# Mutating a nanobody against an ABM domain-containing protein

The target is an ABM domain-containing protein from Actinomycetes.

Target sequence: MDRPCTLTSWRVLPGQVDAFLDTARQLAEVLRQLPGAPGNLTLIQSVEDPAVFHSIGWFHSEGELEAMRRDTAARQLLEHLVTLSAECRPSAHRVIYPDR

Starting nanobody, numbered sequentially: QVQLVESGGGLVQAGGSLRLSCAASGSTSSIGSMGWYRQAPGKQRDFLAVIKRDGSTDYADSVKGRFTISRDNAKNTAYLQMNSLKVEDTAVYYCAAVQFPGEPSQYWGQGTQVTVSS

Predicted structure:
């Protein structure tokens, strides 16, 4: 029920979409390798504006989210995504449905 | 919670040099990467250079070899040394910083004008 997830909206700088996608793939791999229950990353792109992306980070507990936030490799990849973007708007959420 | 102030912009002749500074204030202990960007009139903002807290750097191809980013972590300040300036380098230059811990936050300065005359 109270599984945390993160939602971040990105506007990627001109010419940086390929680097952004490559960095996001690396972040997804790091999340899958976190100790305990692995996290997951979903990345979607706006059909109306191809520079706009939304990422959703899925975690099994607040402890796993905090582990990601302190993981050096994950933090460096997140920083890199921010540096490739004109805008970055993070927000934290709880999973309401499905309730499992 | 982080404020960024750029300085060092101005008018310079082509071939000349200029050094920009970006001073961070507020909750600065959690700043990770700092970077420089620019926006020419009628154009979108472009990436120029980034420097991480550990000192590693990356540059856009358009400025590689001419521009050097550096930082002084004790002063929470990033610098952009711009050499061999060209008229096409004319733009407003912006500093940005990424703050941790938690979800990454991006902060922008208000910009400093650089004008390169031929």

All the structures and binding outcomes here are computed predictions, not laboratory measurements.

## Step 1: p.Phe100Tyr, p.Gly102Tyr and p.Gln106Met

Is binding worse or better with these CDR3 mutations?

Prediction: Far worse.

In the parent sequence, Phe100 rests against the target's helical Arg75, Leu78 and Glu79, while Gly102 grazes target Arg69. Binder Gln106 hydrogen-bonds to the target backbone at Val82 and Ser85. Methionine cannot donate those bonds, but the variant has no reliable modelled placement, and no single mutation can be blamed. All are discarded.

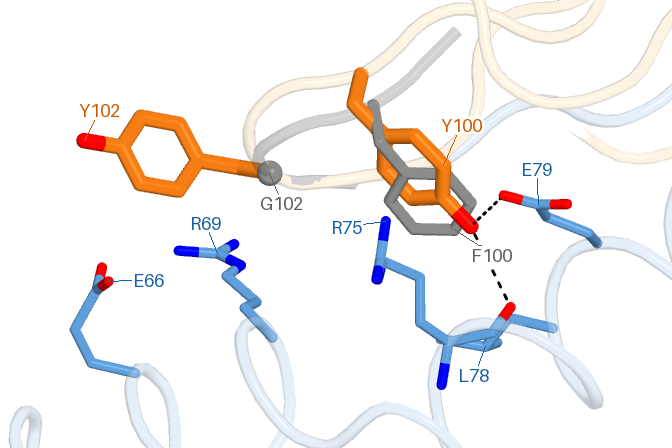
p.Phe100Tyr and p.Gly102Tyr, with old side chains in gray, new ones in orange, and target Glu66, Arg69, Arg75, Leu78 and Glu79 in blue. These views use one predicted model apiece and draw its polar contacts as dashes; a bond that most other predictions lack is treated as absent in the text.

## Step 2: p.Gln106Pro

Which way does affinity move with p.Gln106Pro?

Prediction: Sharply downward.

Proline has no donor to replace the glutamine's hydrogen bonds to target Val82 and Ser85, and it restricts the CDR3 backbone. Either could matter, though the complex is too uncertain to show new contacts. Gln106 stays.

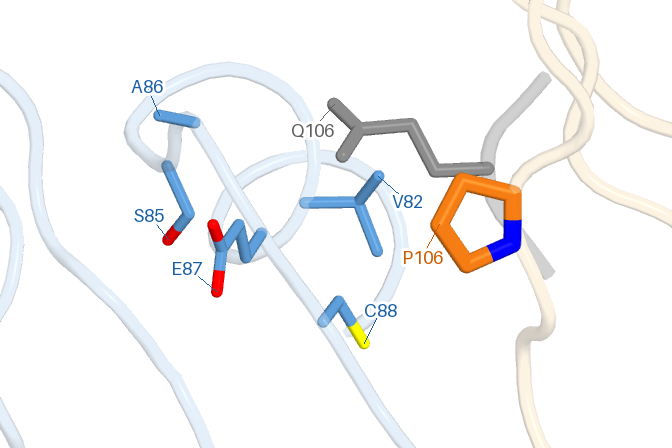
p.Gln106Pro beside target Val82 and Ser85 through Cys88.

## Step 3: p.Gly102Glu

Does p.Gly102Glu favour or disfavour binding?

Prediction: It favours binding.

Like the glycine before it, this CDR3 glutamate only brushes target Arg69. A negative charge near that arginine may help, although no salt bridge appears. Elsewhere, the binder's framework Phe47 gains contact with target Gln16. The mutation joins the parent sequence.

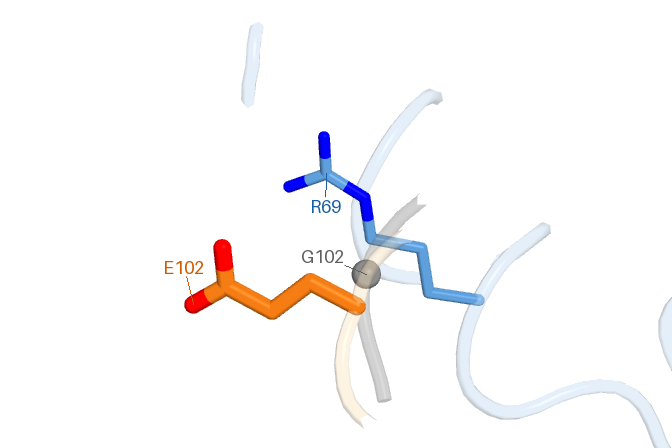
p.Gly102Glu near target Arg69.

## Step 4: p.Val98Ile

Is binding impaired by p.Val98Ile?

Prediction: Yes, it is impaired.

Both side chains at this CDR3 position lie against target Glu79 and Val82. With the larger isoleucine, binder Glu102 sits near the similarly charged target Glu66, and binder Phe47 loses target Gln16. The cost may therefore come indirectly, through a shift in fit. The parent sequence is unchanged.

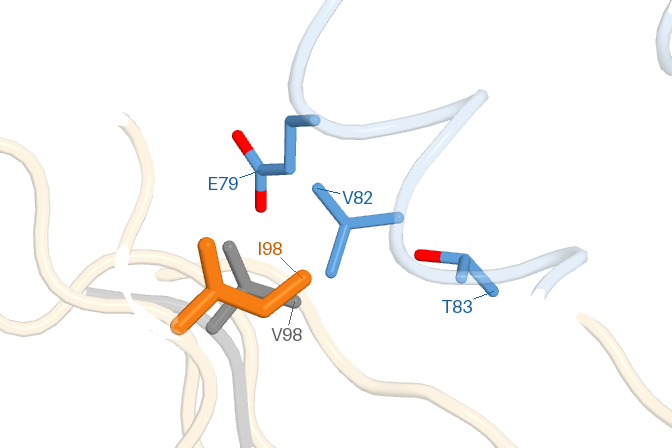
p.Val98Ile with target Glu79, Val82 and Thr83.

## Step 5: p.Ser29Asp, p.Ser30Gly and p.Arg53Tyr

Do these mutations compromise binding?

Prediction: No, binding is about the same.

Binder positions 29 and 30 in CDR1 and 53 in CDR2 make no consistent target contact before or after. That probably explains why changes in charge and size matter so little here. None is carried forward.

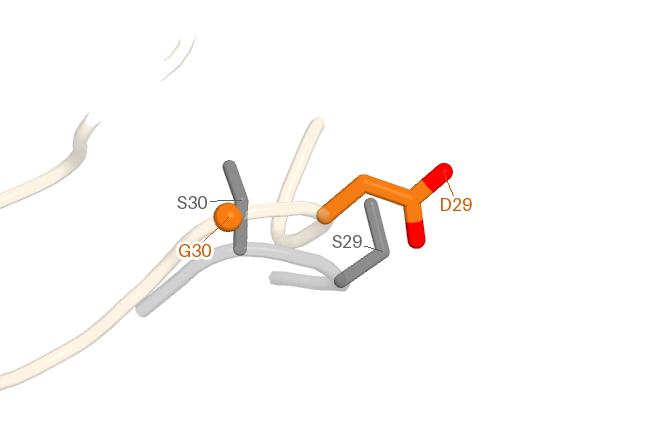
p.Ser29Asp and p.Ser30Gly, with no target residue close enough to draw.

## Step 6: p.Gly32Leu

Is binding worse or better with p.Gly32Leu?

Prediction: Much worse.

Gly32 in CDR1 hardly reaches target Glu79, whereas leucine presses against it. The backbone of binder Phe100 also gains a hydrogen bond to target Arg75. However, binder Ser33 loses its backbone hydrogen bond to Glu79, and binder Phe47 and Val50 lose target Gln16 and Thr83, respectively. The added bulk seems to disturb more than it contributes, and Gly32 stays.

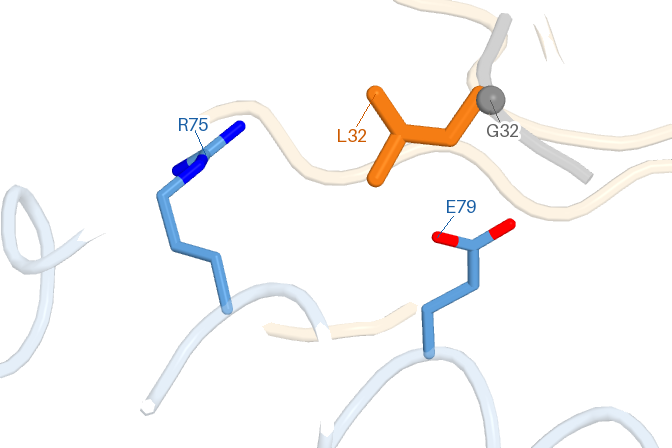
p.Gly32Leu beside target Arg75 and Glu79.

## Step 7: p.Ser33Gly, p.Phe100Leu and p.Pro104Met

In which direction does affinity move with these mutations?

Prediction: Steeply downward.

Together they remove the CDR1 hydroxyl that bonds to target Glu79, the CDR3 aromatic ring lying on target Arg75 and Glu79, and the rigid proline against target Val82. Any of these losses could hurt, and the variant cannot be placed on the target with confidence. The set is dropped.

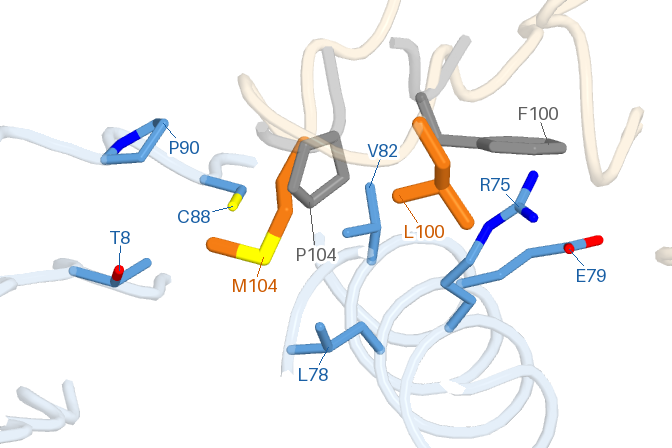
p.Pro104Met and p.Phe100Leu among target residues including Arg75, Leu78, Glu79 and Val82.

## Step 8: p.Gly32Trp

Does p.Gly32Trp favour or disfavour binding?

Prediction: It strongly disfavours binding.

The largest side chain replaces the glycine next to target Glu79, and no dependable binding arrangement emerges. Taken with the leucine result, this suggests that CDR1 has little room for bulk beside the target helix. The parent sequence keeps glycine.

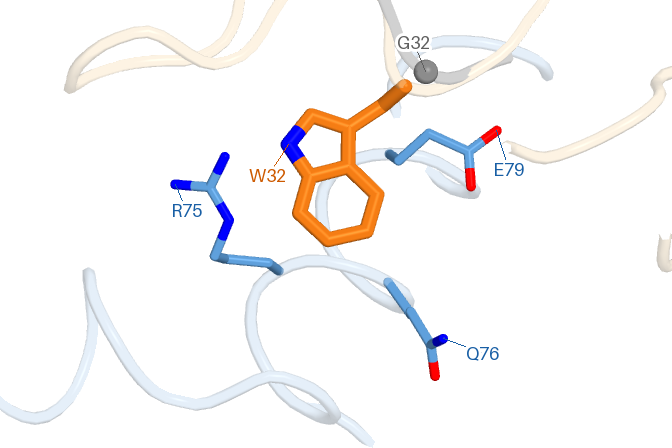
p.Gly32Trp with target Arg75, Gln76 and Glu79.

## Step 9: p.Glu103Ile

Is binding impaired by p.Glu103Ile?

Prediction: Yes, it is weakened.

Glu103 in CDR3 forms a salt bridge with target Arg69 and leans on target Pro90. Uncharged isoleucine keeps the Pro90 contact but gives up the bridge, while binder Gln106 loses its bond to the target's Ser85 backbone. These polar losses plausibly share responsibility. Glu103 is retained.

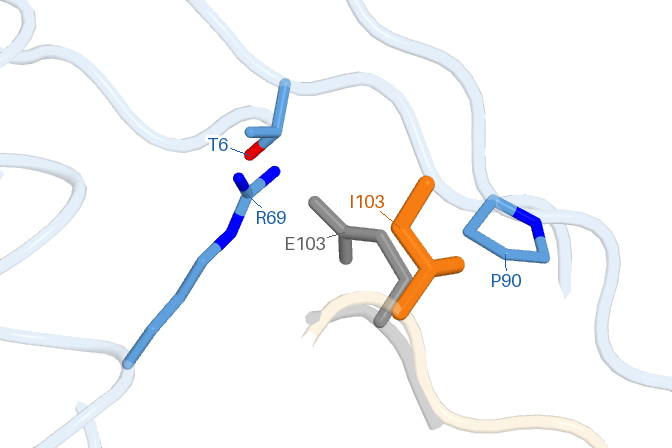
p.Glu103Ile near target Thr6, Arg69 and Pro90.

## Step 10: p.Gly32Pro, p.Val50Pro and p.Val98Ala

Does this combination compromise binding?

Prediction: Yes, severely.

In the parent sequence, Gly32 skims target Glu79, Val50 meets target Thr83, and Val98 meets target Glu79 and Val82. Prolines might distort CDR1 and CDR2, and alanine offers CDR3 less packing surface. With no trustworthy complex, these remain possibilities. None of the mutations is kept.

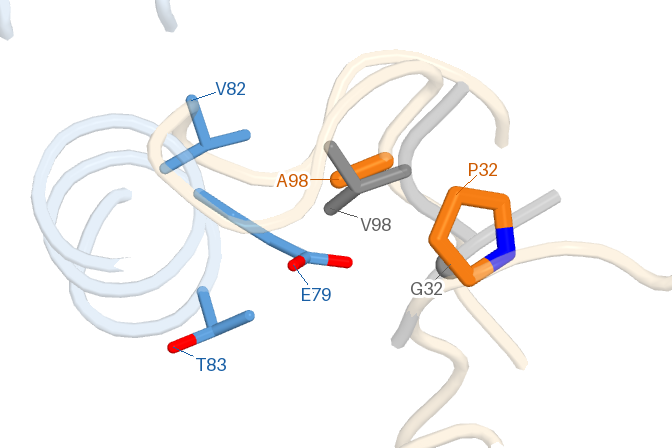
p.Val98Ala and p.Gly32Pro, overlaid on the parent sequence's pose, with target Glu79, Val82 and Thr83.

## Step 11: p.Pro104Gly

Is binding worse or better with p.Pro104Gly?

Prediction: Worse.

The ring of binder Pro104 sits against the hydrophobic target Val82. Glycine loses that contact and only grazes target Cys88. It probably also loosens CDR3, making the bound shape more costly to adopt. Proline stays.

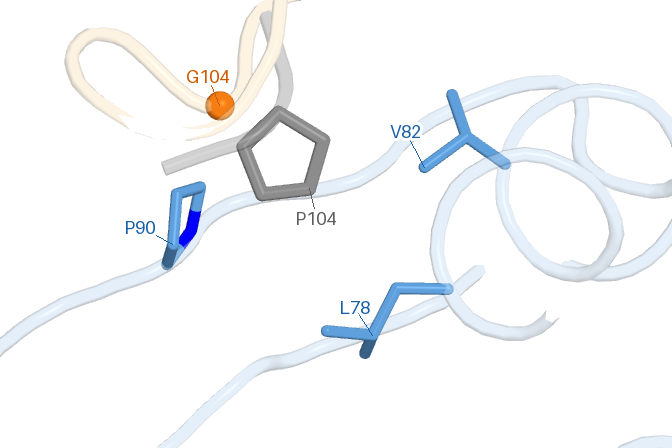
p.Pro104Gly with target Leu78, Val82 and Pro90.

## Step 12: p.Ser33Asp

Which way does affinity move with p.Ser33Asp?

Prediction: Downward.

Binder Ser33 hydrogen-bonds to target Glu79 through both backbone and hydroxyl. Aspartate keeps the backbone bond and adds a bond to target Thr83, but it replaces a donor with a negative charge right beside Glu79. That mismatch appears to outweigh the gain, and serine is retained.

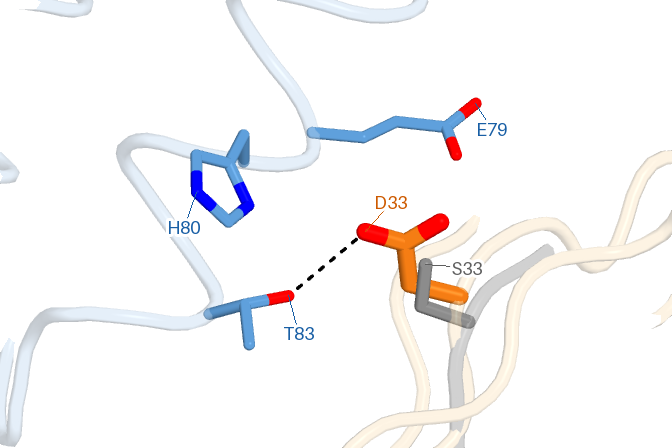
p.Ser33Asp beside target Glu79, His80 and Thr83.

## Step 13: p.Val50Met

Does p.Val50Met favour or disfavour binding?

Prediction: It heavily disfavours binding.

Val50 in CDR2 touches target Thr83, and so does methionine. Elsewhere, binder Gln106 loses its hydrogen bond to the target's Ser85 backbone, hinting that the longer side chain alters how the nanobody sits. The mutation is discarded.

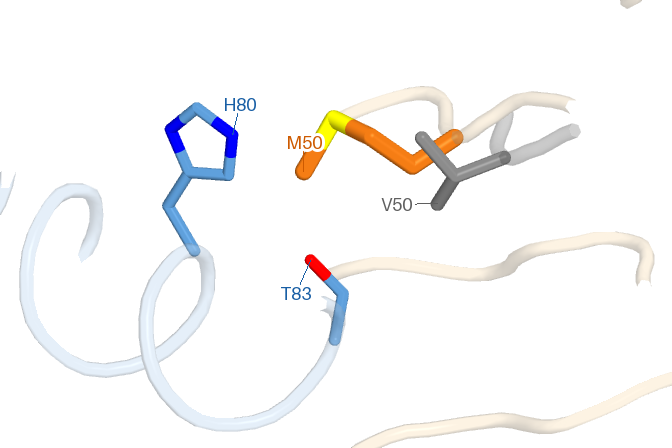
p.Val50Met with target His80 and Thr83.

## Step 14: p.Val50Ile

Is binding impaired by p.Val50Ile?

Prediction: Yes, greatly.

Isoleucine is only slightly larger than valine and still rests on target Thr83, so the contacts do not explain the drop. Since methionine also fares badly, a tight size limit is a reasonable guess. Val50 remains in the parent sequence.

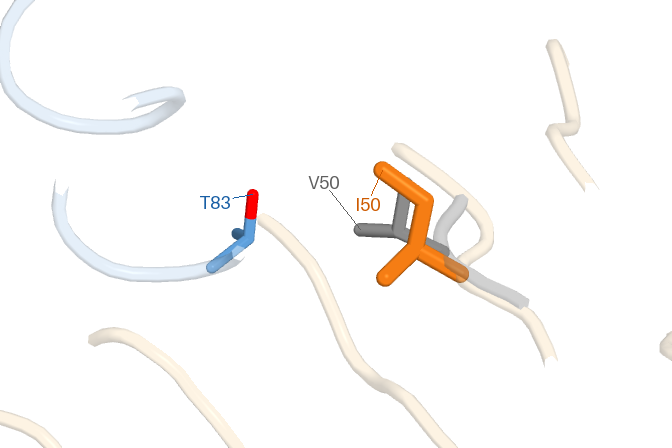
p.Val50Ile next to target Thr83.

## Step 15: p.Val98Ile, p.Ser105Thr and p.Gln106Arg

Do these CDR3 mutations compromise binding?

Prediction: No, they strengthen it.

Binder Arg106 keeps glutamine's hydrogen bonds to the target backbone at Val82 and Ser85 and also reaches Ala86. Arginine's long, donor-rich side chain suits such a cluster of carbonyls. Binder Ile98 contacts target Glu79 and Val82 as valine does, and position 105 makes no lasting contact either way.

Elsewhere, binder Phe47 gains target Thr83 and Leu84, and binder Asp58 hydrogen-bonds to target His80, while binder Arg45 loses target Leu13. Arginine is a tempting explanation, since p.Val98Ile alone is unfavourable, but no variant isolates it. All three mutations enter the parent sequence.

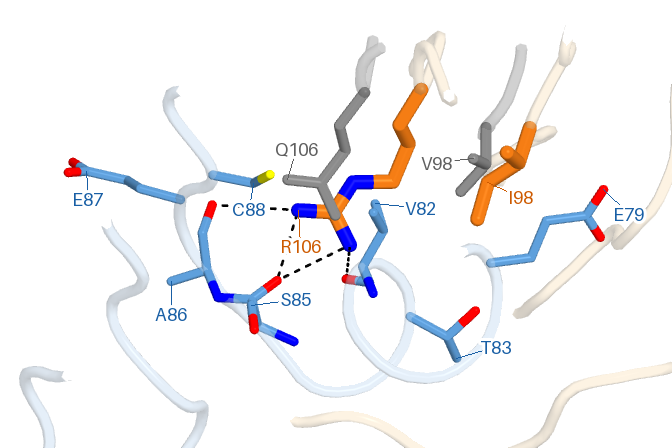
p.Gln106Arg and p.Val98Ile with target Glu79, Val82, Thr83 and Ser85 through Cys88.

## Step 16: p.Pro101Leu

Is binding worse or better with p.Pro101Leu?

Prediction: Better.

Proline and leucine each make only glancing contact with target Arg75, so local packing does not account for the gain. Releasing proline's constraint may let CDR3 settle differently, and Lys52 in the binder's CDR2 now lies against target His80. The mutation is carried forward.

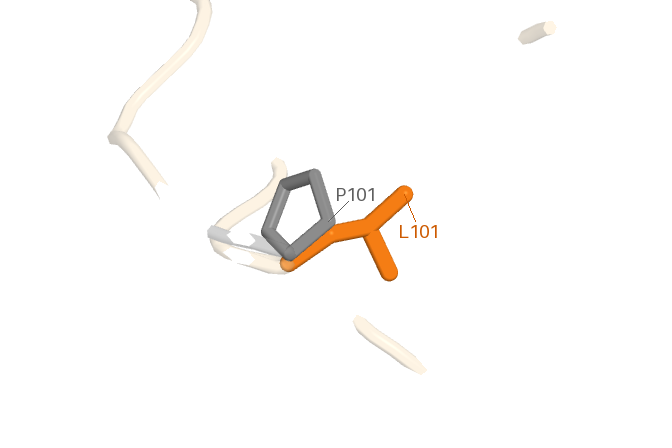
p.Pro101Leu, with no target residue near enough to be shown.

## Step 17: p.Gly32Ser, p.Ser33Asn and p.Glu103Lys

In which direction does affinity move with these mutations?

Prediction: It stays roughly where it is.

Binder Ser32 picks up a hydrogen bond to target Glu79, while Asn33 trades the old serine's bonds to Glu79 for a bond to target Thr83. In CDR3, Lys103 loses the salt bridge to target Arg69 and finds no stable partner. The rearranged CDR1 may offset that loss, or the bridge may matter less in this setting. The parent sequence is kept.

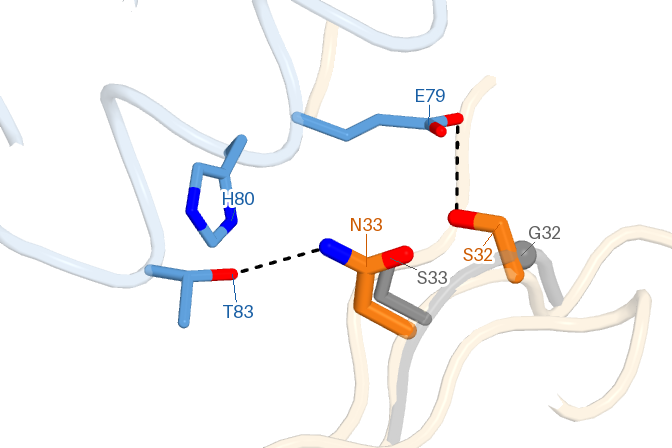
p.Ser33Asn and p.Gly32Ser beside target Glu79, His80 and Thr83.

## The resulting design

The best design overall carries p.Val98Ile, p.Pro101Leu, p.Gly102Glu, p.Ser105Thr and p.Gln106Arg. Its predicted binding is far better than the starting nanobody's, and its interface is modelled with confidence.

Final sequence: QVQLVESGGGLVQAGGSLRLSCAASGSTSSIGSMGWYRQAPGKQRDFLAVIKRDGSTDYADSVKGRFTISRDNAKNTAYLQMNSLKVEDTAVYYCAAIQFLEEPTRYWGQGTQVTVSS

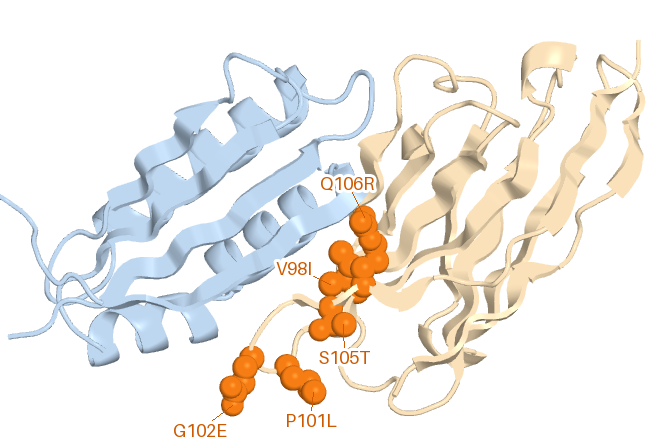
The whole final complex, with the target in pale blue, the binder in pale orange, and side chains that differ from the start as orange spheres.

## What this target wants from a binder

The predictions favour a binder that fits closely along the target helix from Arg75 to Leu84 and donates hydrogen bonds to the backbone around its end. In CDR3, Ile98, the aromatic Phe100 and the rigid Pro104 supply the packing, and Arg106 supplies the donors. Ile98 and Arg106 are favoured as part of a set with Thr105. Leucine at binder position 101 and glutamate at 102 also help, despite little direct contact.

Around this core, the predictions favour a small residue at binder position 32, a neutral CDR1 donor such as Ser33 facing target Glu79, and valine at 50 against target Thr83. Glutamate at 103 pairs with target Arg69 and is preferred to isoleucine, though one combination does about as well without it. Binder Lys52 and Asp58 meet target His80, while framework Tyr37, Gln44 and Phe47 cover the target loop at Leu13, Pro14 and Gln16. No mutation tests what those contacts are worth.

The modelled outcomes argue against bulk at binder position 32, negative charge at 33, larger side chains at 50, glycine at 104 and proline at 106. On this surface, they favour new contacts that leave the existing fit along the helix intact.